User: The target is an acyl carrier protein from Actinomycetes.

Target sequence: MAYSEKEILDGLAEIIDEIAGVPAAEVTPEKSFVDDLDIDSLSMVEIAVAAQDKFGVEIPDDQLKDLKTVQDVINYIQK

Starting nanobody, numbered sequentially: DVQLVESGGGLVQPGGSLRLSCAASESISSFLVMAWYRQGPGEQRELVAVITNRGRIFYADSVKGRFTISRDNAKNMVYLLMSNLRPEDTAVYYCNRGRKSPWGQGTQVTVSS

Model: Every structure and effect here is predicted, and none comes from a binding measurement.

User: What does the binder edit V33I do?

Model: V33, in CDR1, rests against target I19. The mutant ranks higher and becomes the parent sequence. Isoleucine keeps that contact and reaches target E46, as if its extra carbon fills a gap. Binder Y37 and L47 also settle against E46.

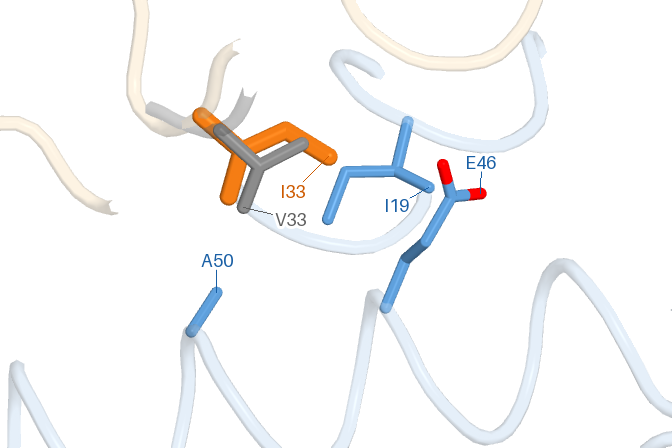
V33I, with the old side chain gray, the new one orange, and target I19, E46 and A50 blue. Throughout, dashed lines are the polar contacts of just the one model drawn; the discussion ignores those that don't recur across predictions.

User: What about F58I with K100R?

Model: F58 in CDR2 covers target V45 and V49, while K100 in CDR3 pairs with target D17 and touches E18. This mutant ranks lower. Arginine preserves lysine's contacts, but I58 loses V45, and binder R56 slips off target D53. The smaller hydrophobic surface at 58 may be responsible.

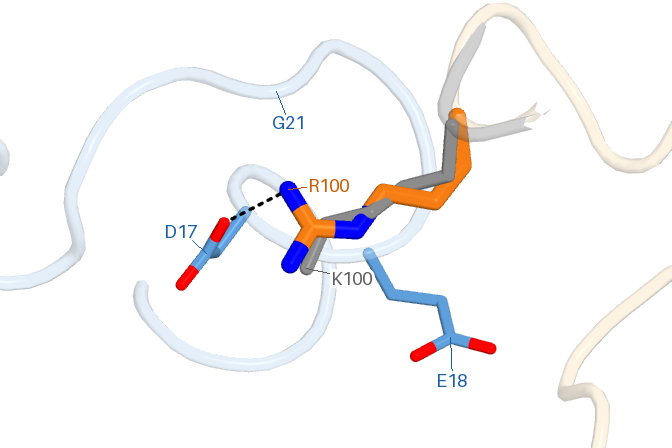
K100R beside target D17, E18 and G21.

User: And K100R alone?

Model: Starting from the same lysine contacts, the mutant ranks about level, so K100 stays. Arginine keeps the salt bridge and adds target G21 to no clear benefit. That points to F58I as the likely cause of the previous loss.

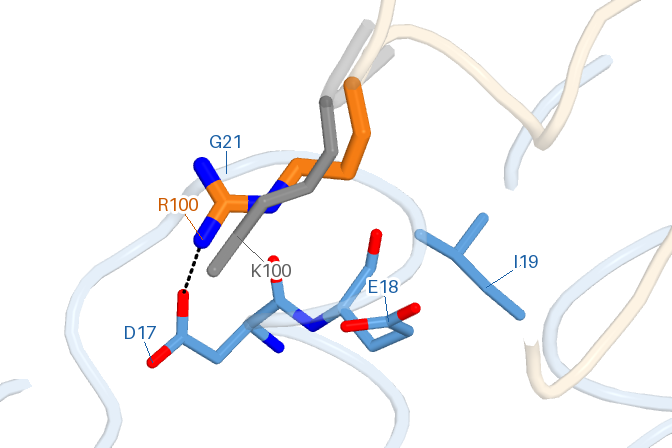
K100R with target D17, E18, I19 and G21.

User: How do V50E, R54A and F58N fare together?

Model: In CDR2, V50 grazes target E46 and V49, R54 touches and hydrogen-bonds target D53, and F58 covers target V45 and V49. The mutant ranks far lower and has no reliable pose. Polar groups beside the target's valines may be costly, but no edit is isolated.

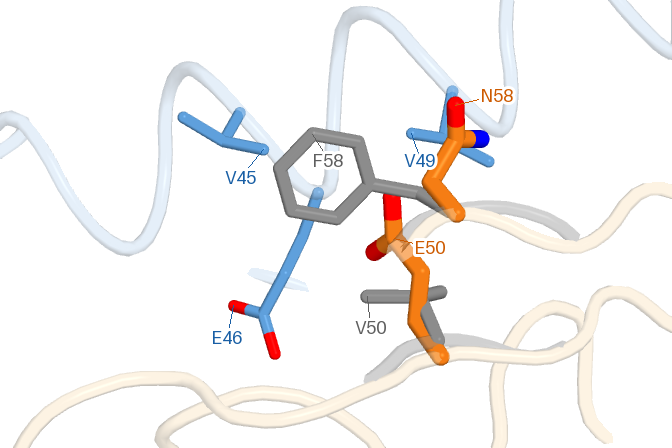
V50E and F58N, overlaid on the parent's pose, near target V45, E46 and V49.

User: What happens with G98L?

Model: G98 in CDR3 only brushes target I19 and E46. The mutant is predicted to bind far worse. Leucine meets target E18 and I19, but binder Y37 loses its packing against target L42 and E46, and binder L47 leaves E46. The bulky side chain probably pries the framework away.

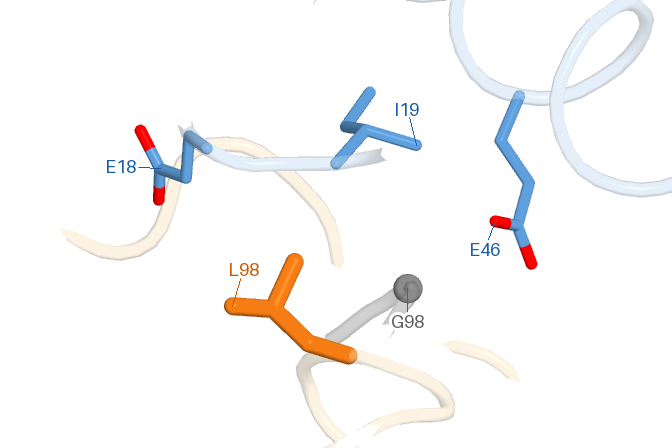
G98L among target E18, I19 and E46.

User: And A35R, V50Y and R56K?

Model: A35 in CDR1 lightly touches target E46, as does V50, which also skims target V49. R56 in CDR2 lies along target V49, Q52 and D53 and pairs with E58. The mutant is far inferior by the score, with no dependable placement. Crowding at 35 and 50 is plausible, though the edits cannot be separated.

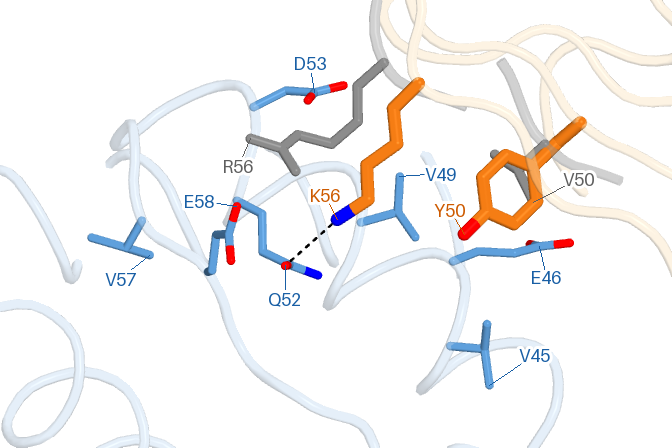
R56K and V50Y near target E46, V49, Q52, D53 and E58.

User: What about F31L with I33N?

Model: In CDR1, F31 skims target E18, and I33 sits against target I19 and E46. The pair ranks far lower, leaving the binding geometry uncertain. Polar asparagine may suit I19 poorly, but F31L could also contribute.

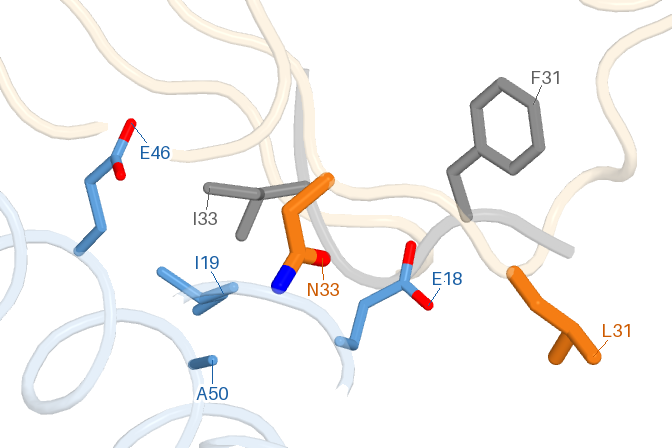
I33N and F31L with target E18, I19, E46 and A50.

User: How about V50T with R56H?

Model: V50 makes only glancing contacts, whereas R56 spans target V49, Q52, D53 and E58. Predicted binding is worse. Threonine touches as lightly as valine, but histidine retains only D53, and binder Y37 loses target L42. The reduced coverage at 56 may matter, as may the new polarity at 50.

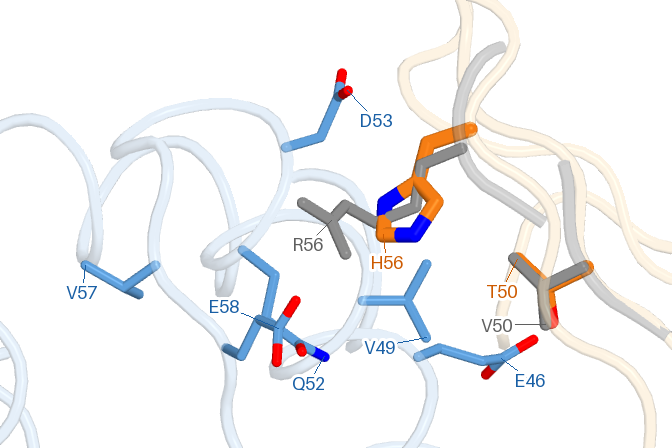
R56H and V50T near target E46, V49, Q52, D53 and E58.

User: What do S30N and G98A do?

Model: S30 in CDR1 has no lasting target contact, and G98 brushes target I19 and E46. The mutant is superior by the score, and both edits enter the parent sequence. Their own contacts hardly change. Binder K100 gains a hydrogen bond to the target E18 backbone, while binder R97 loses its E18 salt bridge and some framework packing disappears. Alanine might steady CDR3, but the contacts do not clearly explain the gain or assign credit.

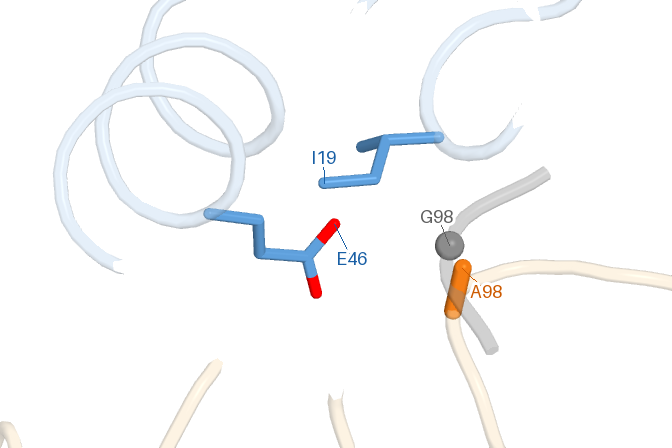
G98A beside target I19 and E46.

User: And K100Y?

Model: K100 now touches target E18 and hydrogen-bonds its backbone. The mutant ranks lower. Tyrosine keeps both interactions and adds target I19, A20 and G21, and binder R97 regains its salt bridge. These contacts leave the loss unexplained, though removing a positive charge near an acidic patch may cost something.

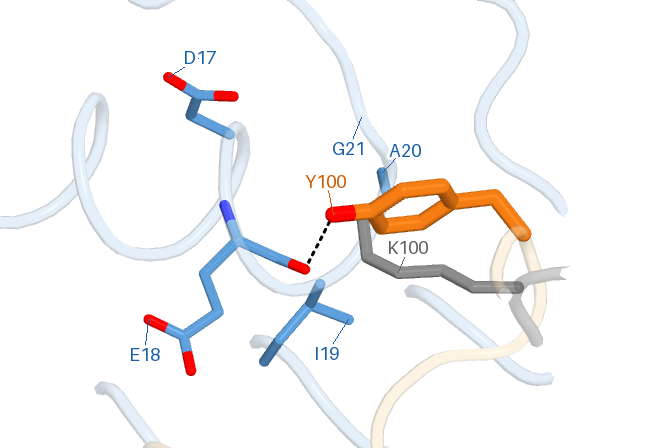
K100Y, with the old binder overlaid on the new pose, along target D17 through G21.

User: What does R56I do?

Model: R56 lies along target V49, Q52 and D53, bonds to the V57 backbone and pairs with E58. The mutant is predicted to bind better and becomes the parent sequence. Isoleucine keeps only V49 and D53, while the backbone of binder R54 gains a hydrogen bond to D53. A compact hydrophobic residue may seat the loop well enough to outweigh the lost salt bridge.

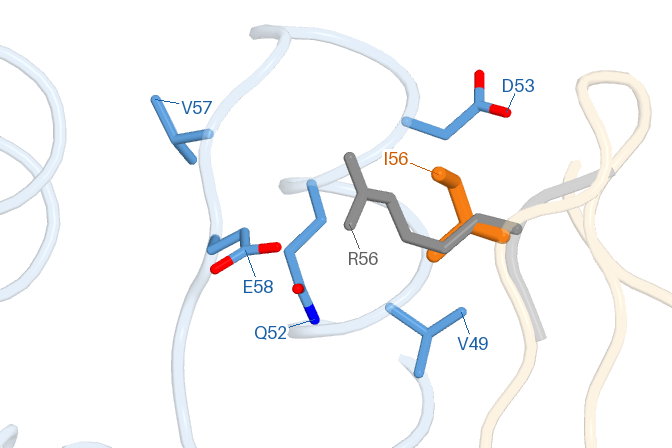
R56I with target V49, Q52, D53, V57 and E58.

User: What about R54G?

Model: R54 leans on target D53 and hydrogen-bonds it through both side chain and backbone. The rank is essentially unchanged, and the parent sequence stays. Glycine retains the backbone bond, suggesting that the side chain is dispensable.

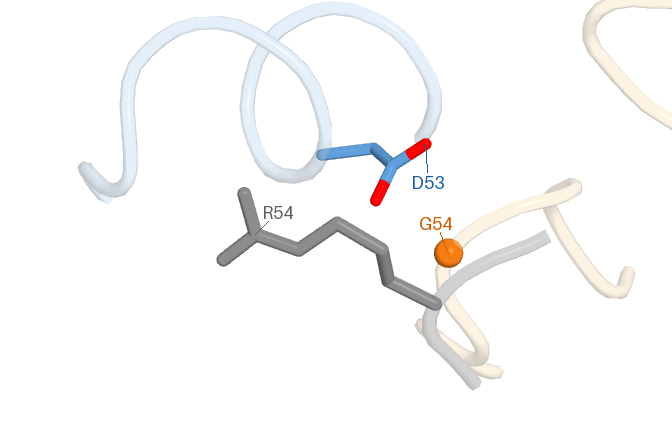
R54G beside target D53.

User: And R54G combined with F58Y and R99S?

Model: R54 holds target D53, and F58 touches target V45, V49 and D61. R99 in CDR3 pairs with target D40, touches L42 and hydrogen-bonds S43. This mutant ranks higher, and all three edits are carried forward. G54 keeps its backbone bond, Y58 adds a hydrogen bond to target D61, and S99 keeps L42 while its backbone bonds to target E46. Binder R97 pairs with target E18 again, binder I56 trades target V49 for Q52, and binder D61 no longer sits close to the like-charged target D61. Since R54G alone is neutral, the gain probably involves F58Y, R99S or both.

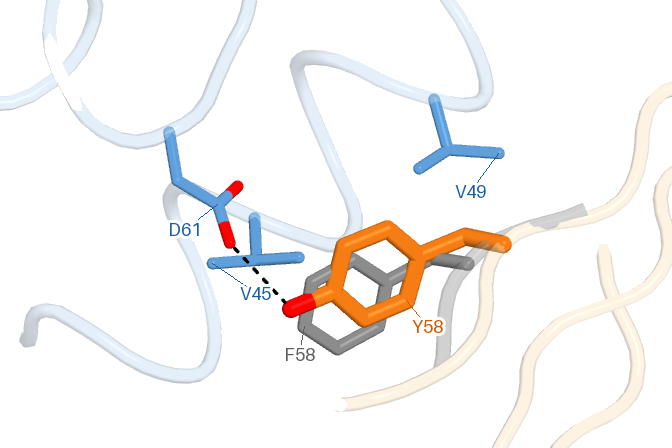
F58Y with target V45, V49 and D61.

User: How does G54L fare?

Model: G54 meets target D53 through its backbone alone. The mutant is inferior by the score. Leucine adds packing on D53, but binder Y58 loses target D61, and the two D61 residues draw close again. Arginine is tolerated here, so a shifted pose seems likelier than a simple size limit.

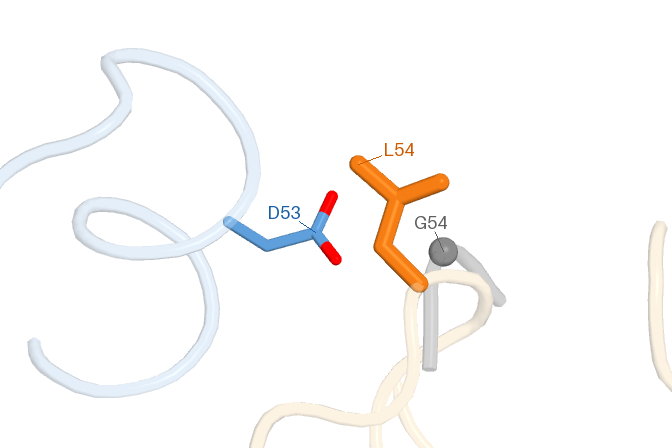
G54L next to target D53.

User: What about I56E?

Model: I56 rests on target Q52 and D53. The mutant ranks lower. Glutamate touches both, but binder Y58 loses its hold on target D61. Repulsion from the acidic D53 may displace CDR2.

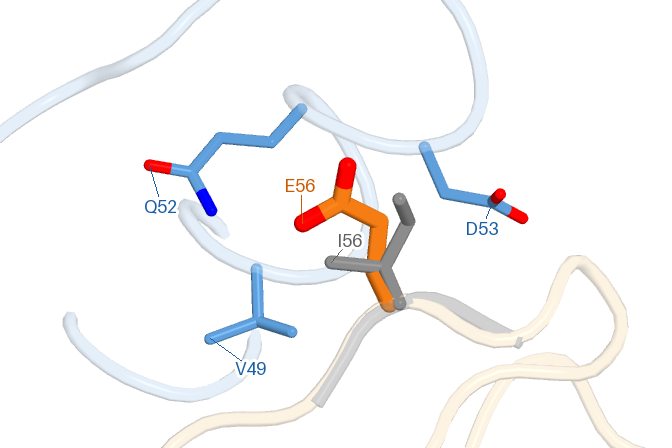
I56E near target V49, Q52 and D53.

User: And V50H, T52V and I56Y?

Model: V50 and its CDR2 neighbour T52 touch target V49, T52 also hydrogen-bonds target D53, and I56 meets target Q52 and D53. The mutant is predicted to bind far worse, and no trustworthy pose emerges. Losing threonine's hydroxyl or crowding the helix with rings could each contribute.

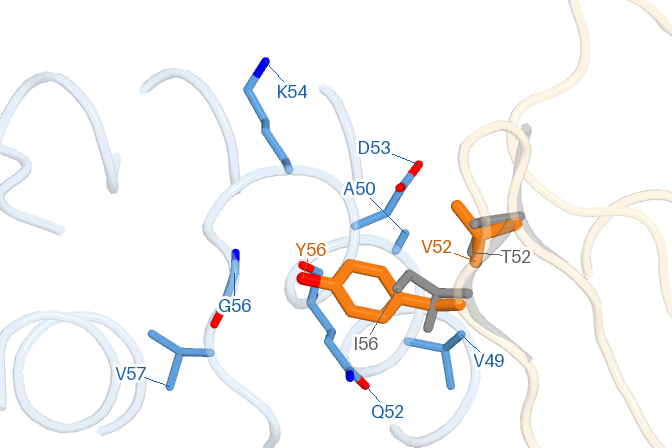
I56Y and T52V, overlaid on the parent's pose, near target V49, Q52 and D53.

User: What does S99G do?

Model: S99 touches target L42 and bonds through its backbone to target E46. The mutant ranks far lower. Glycine merely grazes E46, and the changes spread: binder I56 loses target Q52, binder Y58 loses target D61, and the D61 residues approach each other. A new salt bridge from binder K100 to target E18 does not compensate. Glycine may leave CDR3 too flexible to hold the pose.

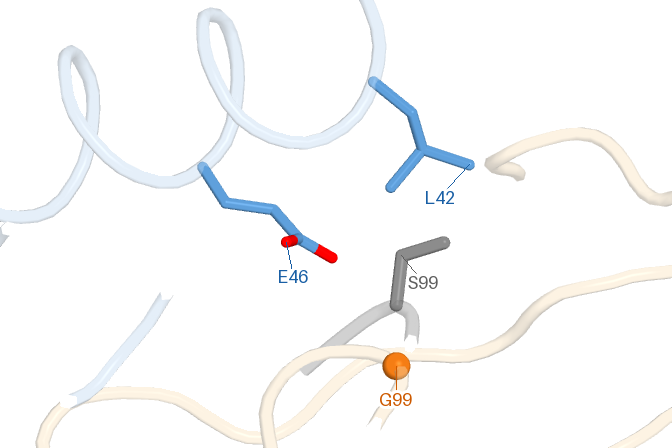
S99G beside target L42 and E46.

User: Which design is best overall, and what does this target want?

Model: The best carries S30N, V33I, R54G, R56I, F58Y, G98A and R99S. It ranks far higher than the start, with a confidently predicted interface.

Final sequence: DVQLVESGGGLVQPGGSLRLSCAASESISNFLIMAWYRQGPGEQRELVAVITNGGIIYYADSVKGRFTISRDNAKNMVYLLMSNLRPEDTAVYYCNRASKSPWGQGTQVTVSS

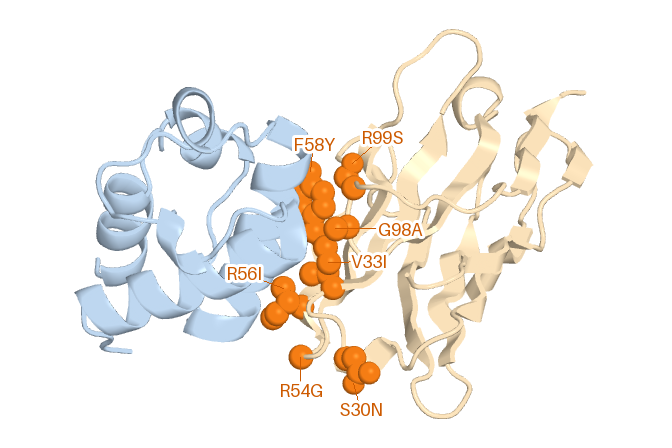
The final complex, with the target pale blue, the binder pale orange and changed side chains as orange spheres.

The predictions favor hydrophobic coverage of the target's helices, edged with hydrogen bonds to its acids. Binder L32, I33 and A98 meet target I15, E18, I19 and E46, with isoleucine preferred at 33 and a small residue at 98. Binder Y37, L47, V50 and Y58 cover target L42, V45 and V49, and an aromatic ring appears useful at 58. Hydroxyls at binder 37, 52 and 58 reach target E46, D53 and D61, respectively.

On the binder, the predictions also favor a compact hydrophobic residue at 56, serine over glycine at 99 and a positive charge at 100, while 54 needs only its backbone. They disfavor leucine at 54 or 98 and an acid at 56. Less certainly, because those edits come in combinations, they argue against polar residues at 33 and bulky or polar ones at 50.